Nanobody variants against a Haemophilus ANR family regulator

A phenylalanine sits on a helix of our target, an ANR family transcriptional regulator from Haemophilus, with a histidine beside it and charged residues on either side. What should a nanobody offer such a surface? All structures and outcomes here are computed predictions, and experiments might disagree.

Target: MRPTYKTYAESAVKAEKKGHYLEAAKNWADAKRHTAVQKNIEYCQHRIDFCERHHFRLKSMGEINEKTPASRNV

Starting nanobody: EVQLVESGGGLVQPGGSLTLSCAASGFTPSFYPDAWYRQAPGKKRELVAGIGYSGYLHYMDSVKGRFTISRDNAKNSVYLQMNSLRAEDTAVYYCARMTISSTTGGEVTHWGQGTLVTVSS

A model of the two together, with the target as the first chain:
């Protein structure tokens, strides 16, 4: 199956549900590039902003946290 | 070899300005989420500013309005403009590059060696 808007958007939602916000932001950015529908573009941009905000909030809470297991971020 | 190299640190008076630079080499050309962290003696390393894939900007509360993170992908470089410097900004500043991880969704995978910023009367 070739990557489409729907494929990237579904991957982004899955990543959000796991709390994997940087991954989610990348998939929303990829989805944004695969649509010309203005509402979809705006929606993707809002999700990118949300996901990147949460990613950096998690990093700000976990100083030198790159060795921290995901279970500590729950 | 994959590297992040910081420069631009130094001694500056309160109220002064510095520009930190981080040059990346050995990476595949792309947009990377990048950040500046800092660590003062006896303290934990803390996130100062970050820039996301889309250009989303993050700042810790104490530096908002004084520091600006930016990037120039053509030069594979990330910058931190620091204005209105205060004694509490004294620290070693580290450039950090983040990548996607299937286990955490994203993590710092590379650190620079650090550049010292000293703000002193």
């Amino acid at each position: 199956m070739r990557p489409t808007y729907k494929t990237y958007a579904e991957s982004a939602v899955k990543a959000e549900k796991k709390g994997h916000y940087l991954e989610a932001a990348k998939n929303w950015a990829d989805a944004k590039r695969h649509t010309a529908v203005q509402k979809n573009i705006e929606y993707c941009q809002h999700r990118i902003d949300f996901c990147e905000r949460h990613h950096f909030r998690l990093k700000s809470m976990g100083e030198i946290n790159e060795k921290t297991p995901a279970s500590r971020n729950v | 070899e994959v590297q992040l190299v910081e420069s631009g640190g130094g001694l500056v008076q309160p109220g002064g300005s510095l520009t930190l630079s981080c040059a990346a080499s050995g990476f595949t050309p792309s947009f990377y989420p990048d950040a500046w962290y800092r660590q003062a003696p006896g303290k934990k390393r803390e996130l100062v500013a970050g820039i996301g894939y889309s250009g989303y900007l993050h700042y810790m509360d104490s530096v908002k309005g004084r520091f600006t993170i930016s990037r120039d992908n053509a030069k594979n470089s990330v910058y931190l403009q620091m204005n209105s410097l205060r004694a509490e900004d004294t620290a070693v500043y580290y450039c950090a590059r983040m990548t996607i991880s299937s286990t955490t969704g994203g993590e710092v995978t590379h650190w620079g060696q650090g550049t010292l910023v000293t703000v002193s009367s």

Numbering runs sequentially along each chain and follows no antibody scheme. Each trial makes replacements in the working design, the best binder so far.

Problem 1. Binder framework residue H58 rests against target F56, and G105 in CDR3 forms a backbone-to-backbone hydrogen bond with target E23. What is the verdict on H58→Q with G105→Y?

Solution. Predicted to be detrimental, so we keep the start. Q58 still meets target F56. Y105 lies against target H20, but the bond to E23 goes, as does one from binder T103 to H20. A bulky ring may disturb the loop, though either replacement could be responsible.

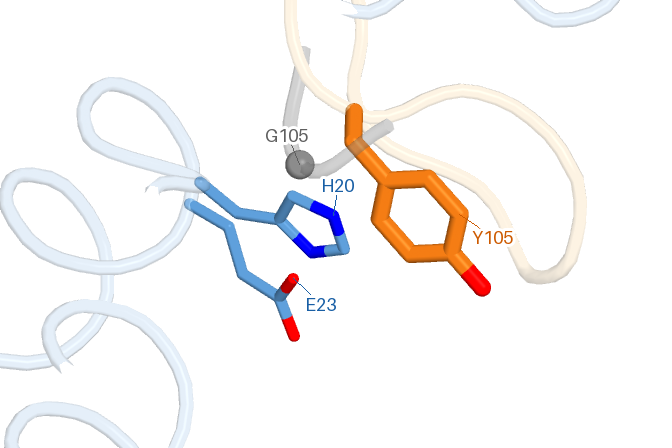
G105→Y near target H20 and E23, with the old residue gray, the new one orange and the target's residues blue. Only one of the repeated predictions is pictured each time, with dashes for its possible hydrogen bonds; the discussion ignores those that don't recur across predictions.

Problem 2. In CDR2, Y53 touches target L22 and K26 and has a backbone hydrogen bond to E52. Binder Y56 covers target E52, R53 and F56. Does Y53→N with Y56→R hurt or help?

Solution. It hurts predicted binding. N53 keeps only the backbone bond, and binder G105 loses its bond to target E23. R56 forms a salt bridge with target D49, but leaves F56 and sits near the positive R53. Lost packing and charge repulsion plausibly outweigh the bridge.

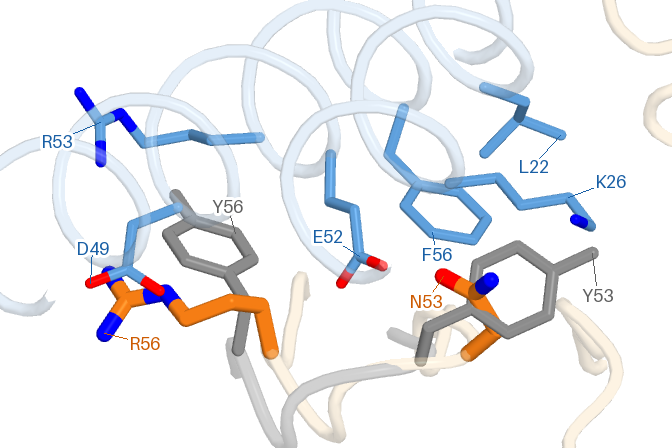
Y53→N and Y56→R with target L22, K26, D49, E52, R53 and F56.

Problem 3. Like Y53, I100 in CDR3 touches target L22 and K26, and it also reaches E23. Does a variant with Y53→M and I100→R hold on more tightly?

Solution. Seemingly not; its modelled grip stays similar, and we set it aside. M53 retains target L22 and the bond to E52, while R100 only grazes isoleucine's former partners. Neither original side chain appears essential.

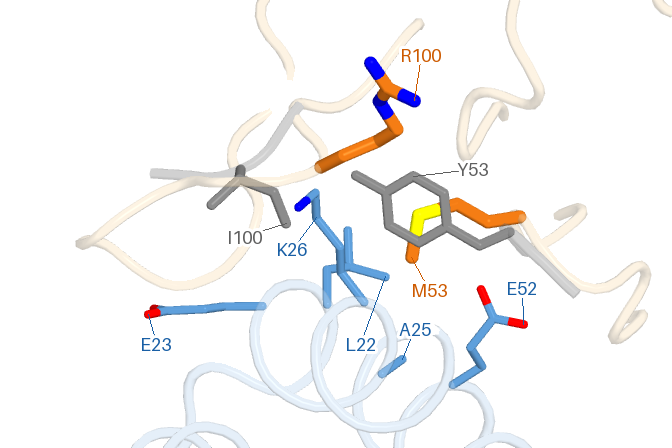
Y53→M and I100→R with target L22, E23, K26 and E52.

Problem 4. S102 in CDR3 just brushes target H20. What is the binding outcome of S102→W?

Solution. A predicted reduction. Tryptophan merely skims target H20 and E23, and binder T103 loses its backbone bond to H20. The large ring probably unsettles the loop without finding a surface to cover.

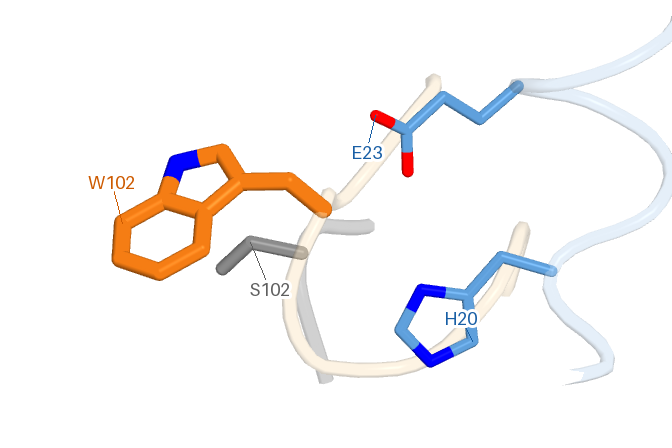
S102→W beside target H20 and E23.

Problem 5. P33 in CDR1 leans on target L22. Suppose we introduce P33→V. Is binding predicted to drop?

Solution. No, it is predicted to rise, and V33 enters the working design. Valine touches both L22 and F56 of the target, and binder F31 settles onto target L22, A25 and K26. Binder Y53 and M98 give up some packing. Removing proline's backbone constraint may let CDR1 fit this hydrophobic patch better.

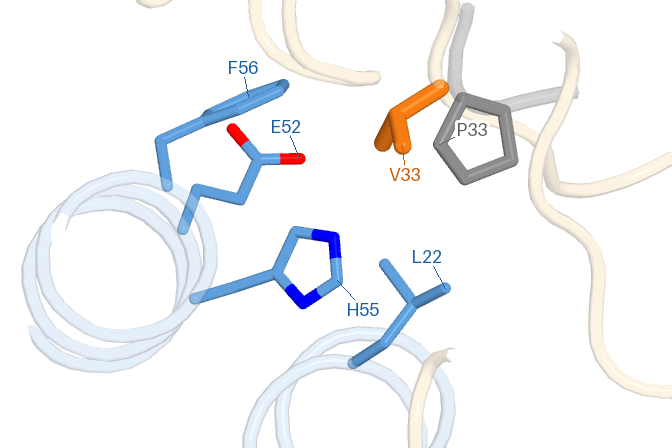
P33→V among target L22, E52, H55 and F56.

Problem 6. D34 in CDR1 lightly touches target F56, and G106 in CDR3 now only skirts target L22, H55, K59 and I64. Does D34→N with G106→E make the binder less effective?

Solution. Yes, far less effective in the prediction. N34 remains marginal, and E106 finds no lasting partner. The contacts do not explain so large a loss; perhaps one of the original residues supports a loop's shape.

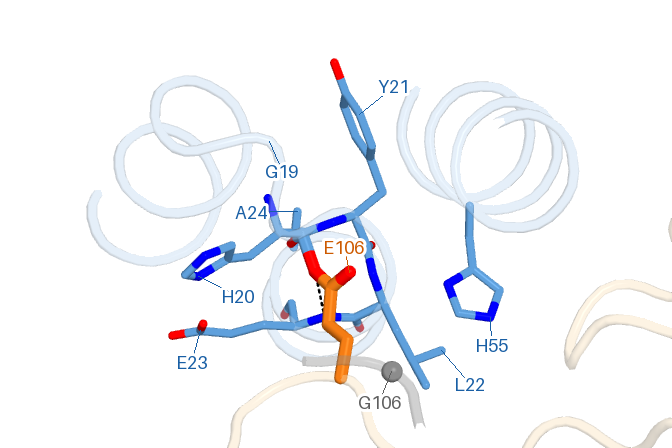
G106→E with target G19 through A24 and H55.

Problem 7. Binder F31 lies across target L22, A25 and K26, while G52 in CDR2 grazes target E52 and F56. What is the verdict on F31→I with G52→E?

Solution. Detrimental, as computed. I31 keeps only target K26, and the binder shifts. Its new glutamate hydrogen-bonds to target H55 but presses against the like-charged target E52, which loses its bond to binder Y53. Binder V33 and E107 gain contacts, apparently too little to offset repulsion and the missing ring.

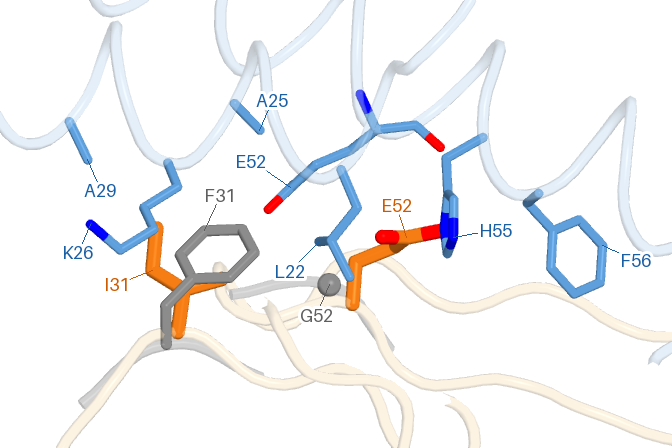
F31→I and G52→E with target L22, A25, K26, E52, H55 and F56.

Problem 8. Take binder G52 alone, in light contact with target E52 and F56. Does G52→N hurt or help?

Solution. It hurts predicted binding greatly, and the binder can no longer be placed reliably. Asparagine is uncharged, so repulsion cannot be the whole story here. The position likely needs glycine's small size or backbone freedom.

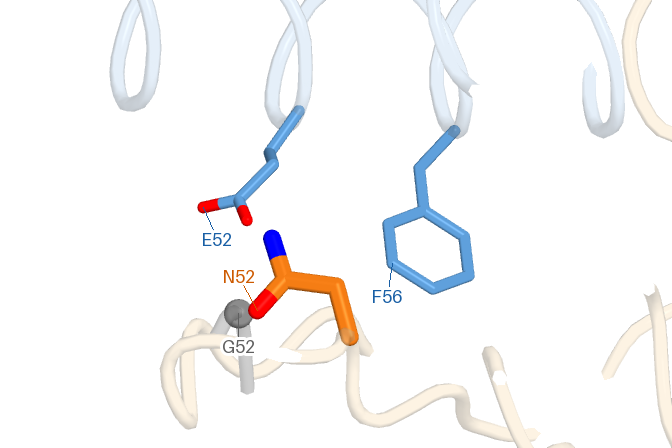
G52→N with target E52 and F56.

Problem 9. Binder F31 spans target L22, A25 and K26, and binder Y56 meets target E52, R53 and F56. Does a variant with F31→V and Y56→F hold on more tightly?

Solution. Seemingly not; its computed grip loosens sharply. The new phenylalanine keeps tyrosine's partners, whereas V31 reaches only target K26. That points toward the loss of the F31 ring, although a role for tyrosine's hydroxyl is not excluded.

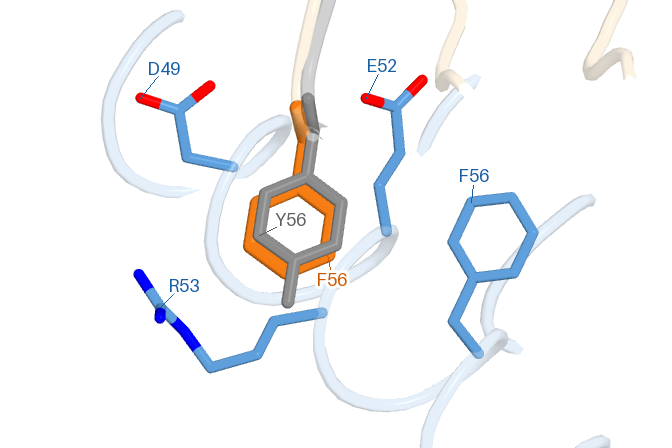
Y56→F beside target D49, E52, R53 and F56.

Problem 10. I51 in CDR2 scarcely reaches target F56. What is the binding outcome of I51→N?

Solution. No meaningful shift is predicted, and I51 stays. Asparagine is equally peripheral, suggesting that this side chain contributes little to the interface.

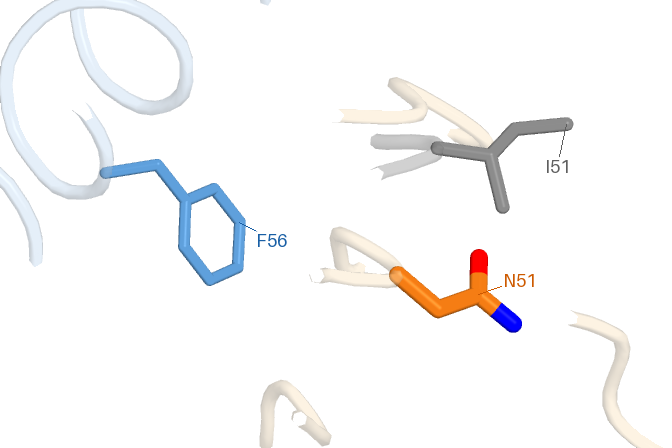
I51→N near target F56.

Problem 11. G50 in CDR2 brushes target F56, and M98 in CDR3 now rests on target H55 and K59. Suppose we introduce G50→Y and M98→N. Is binding predicted to drop?

Solution. No, it is predicted to rise, and both join the working design. In a shifted pose, Y50 lies against target E52 and F56 and hydrogen-bonds to the backbone of R53. N98 touches target L22 and F56 and hydrogen-bonds to H55. Binder Y56 trades target E52 and R53 for D49. Either new hydrogen bond might help, but this trial cannot divide the credit.

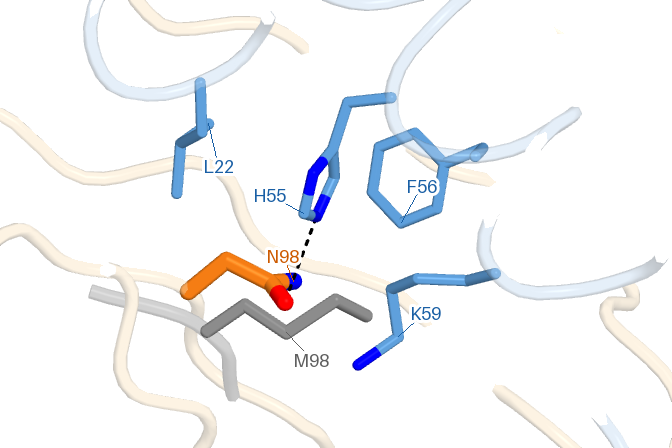
M98→N among target L22, H55, F56 and K59.

Problem 12. Binder I100 sits against target L22, E23 and K26. Does I100→M make the binder less effective?

Solution. No; it is predicted to be equally effective, and I100 stays. Methionine reaches the same residues, presumably offering a comparable nonpolar surface.

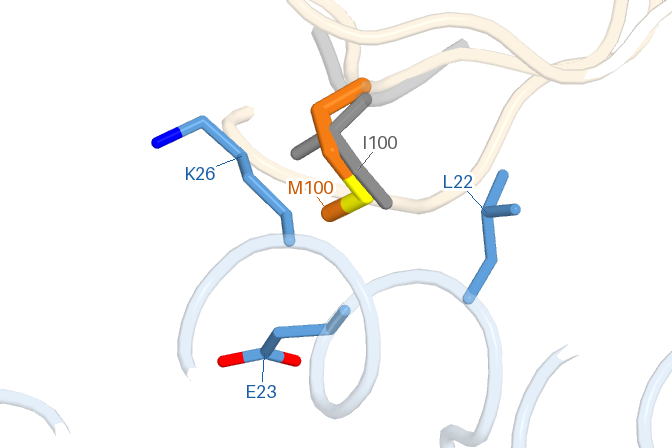
I100→M with target L22, E23 and K26.

Problem 13. E107 in CDR3 touches target L22 and hydrogen-bonds to the backbone of Y21, L22 and E23. Binder G52 grazes target E52. What is the verdict on G52→D with E107→R?

Solution. Predicted to be severely detrimental, with no dependable bound arrangement. Arginine cannot accept hydrogen bonds as glutamate does, but the earlier results at binder position 52 suggest that losing glycine could suffice.

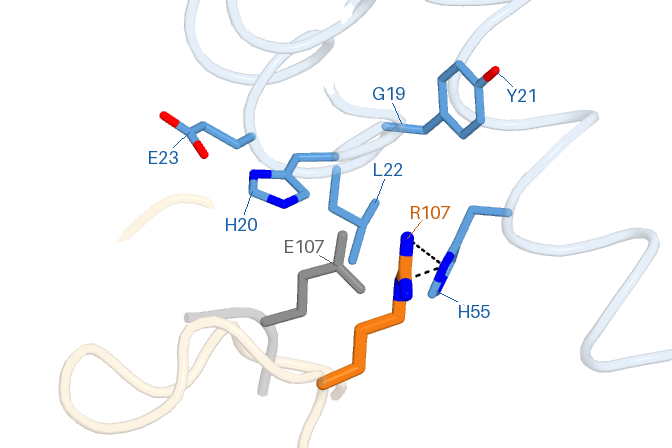
E107→R with target G19 through E23 and H55.

Problem 14. Now take binder E107 alone, bonded to the target backbone from Y21 to E23. Does the E107→V variant hold on more tightly?

Solution. Seemingly not; its predicted grip is similar, so E107 remains. Valine gives up those bonds but nestles against target L22 and H55, while binder N98 gains a hydrogen bond to target K59. Binder V33 and N98 lose some packing, and the exchanges may roughly cancel.

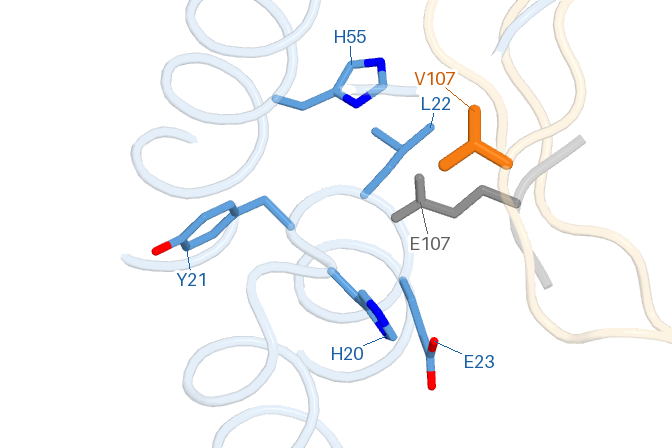
E107→V beside target Y21, L22, E23 and H55.

Problem 15. S101 in CDR3 has no persistent contact with the target. Does S101→D hurt or help?

Solution. Neither, by prediction, and we keep serine. Aspartate also finds no partner, so its charge probably faces solvent.

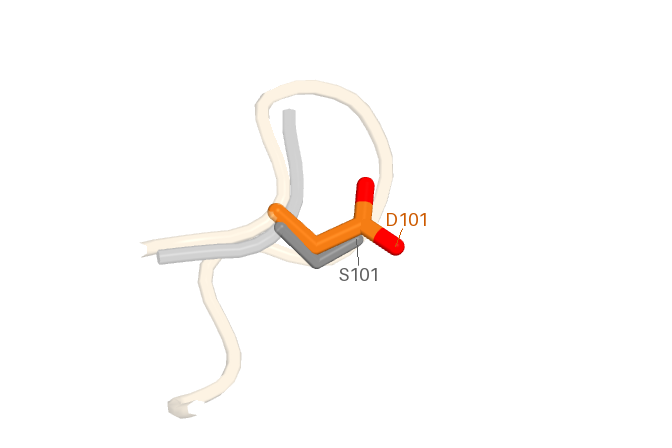
S101→D, with no target residue near enough to draw.

Problem 16. Binder Y50 contacts target E52 and F56 and bonds to the backbone of R53. What is the binding outcome of Y50→G?

Solution. A predicted improvement, so glycine returns to the working design. G50 hardly touches target F56, but the binder repositions: its V33 exchanges target E52 for H55, and its framework L47 gains target K59 and S60. Tyrosine, for all its contacts, may have imposed a poorer fit. The working design now differs from that of trial 5 only by M98→N, which therefore earns credit for the net gain.

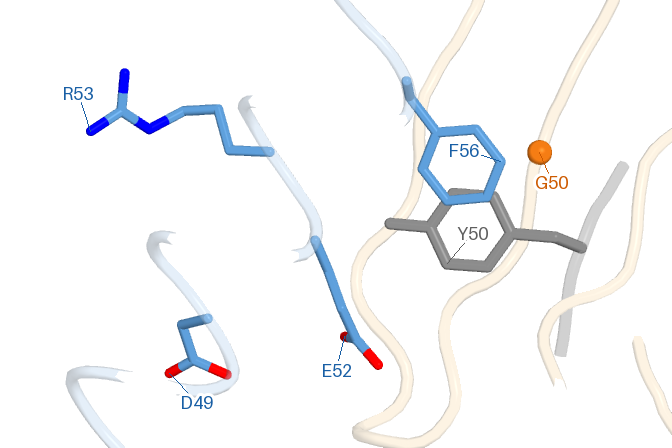
Y50→G with target D49, E52, R53 and F56.

Problem 17. T104 in CDR3 lacks a regular partner on the target. Suppose we introduce T104→I. Is binding predicted to drop?

Solution. No, it is predicted to stay level, and T104 is retained. Isoleucine brushes target T68, probably too lightly to matter, while binder L47 slips off target F56.

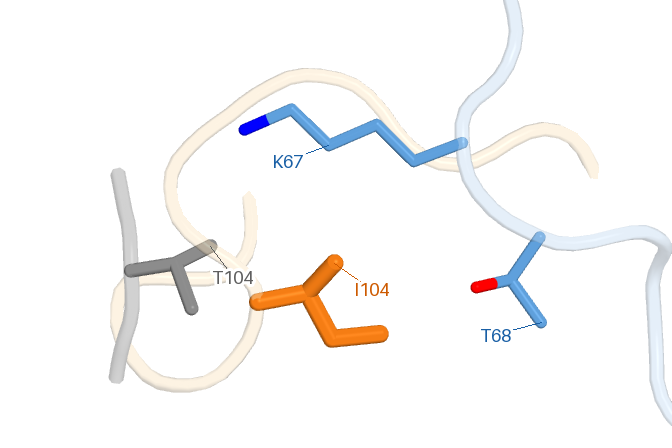
T104→I near target K67 and T68, with the earlier binder overlaid on the new pose.

Problem 18. Binder Y56 again covers target E52, R53 and F56. Does Y56→H make the binder less effective?

Solution. No; it is modelled as equally effective, and Y56 stays. Histidine keeps the same partners, suggesting that another flat ring can serve here.

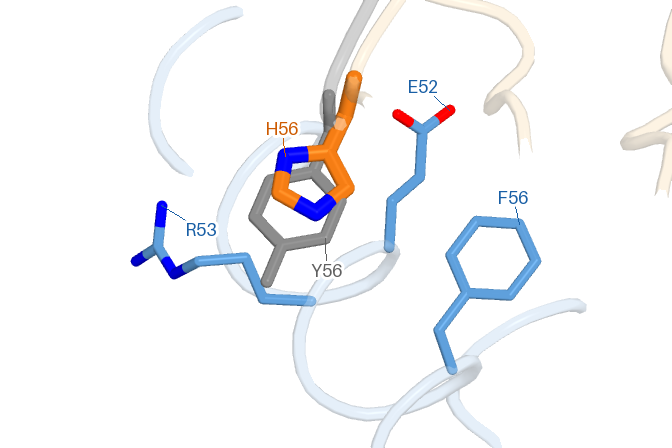
Y56→H against target E52, R53 and F56.

The best design is that of trial 16. It carries P33→V and M98→N, has a confidently modelled interface, and ranks far above the start in predicted binding.

Final nanobody: EVQLVESGGGLVQPGGSLTLSCAASGFTPSFYVDAWYRQAPGKKRELVAGIGYSGYLHYMDSVKGRFTISRDNAKNSVYLQMNSLRAEDTAVYYCARNTISSTTGGEVTHWGQGTLVTVSS

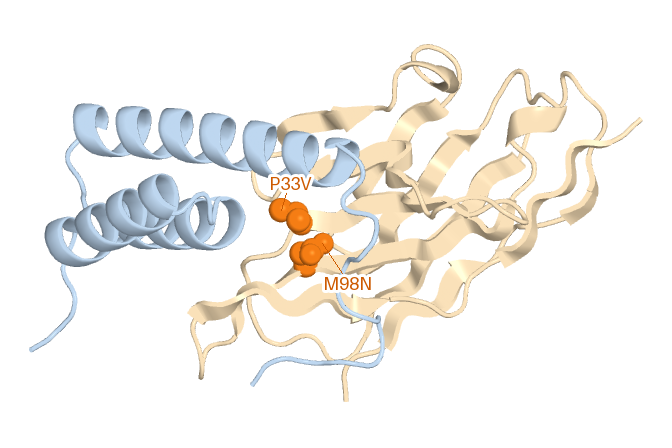
The final complex, with the target pale blue, the binder pale orange and side chains that differ from the start as orange spheres.

So what does this target want? The predictions favor hydrophobic cover for its L22 and F56. Valine at binder position 33 bridges them, and phenylalanine at 31 spreads over target L22, A25, K26 and A29. A ring at binder 56, tyrosine or histidine, joins framework L47 and H58 around target F56. Nearby, binder Y53 and S54 hydrogen-bond to target E52, and binder E107 pairs with target K59. Asparagine is favored over methionine at binder 98, although the final contacts do not show why.

The predictions also favor glycine at binder positions 50 and, especially, 52, while 51, 100, 101, 104 and 107 tolerate some change. They argue against tryptophan at 102 and, on the less certain evidence of paired replacements, against smaller side chains at 31, arginine at 56 and giving up the glycines at 105 and 106.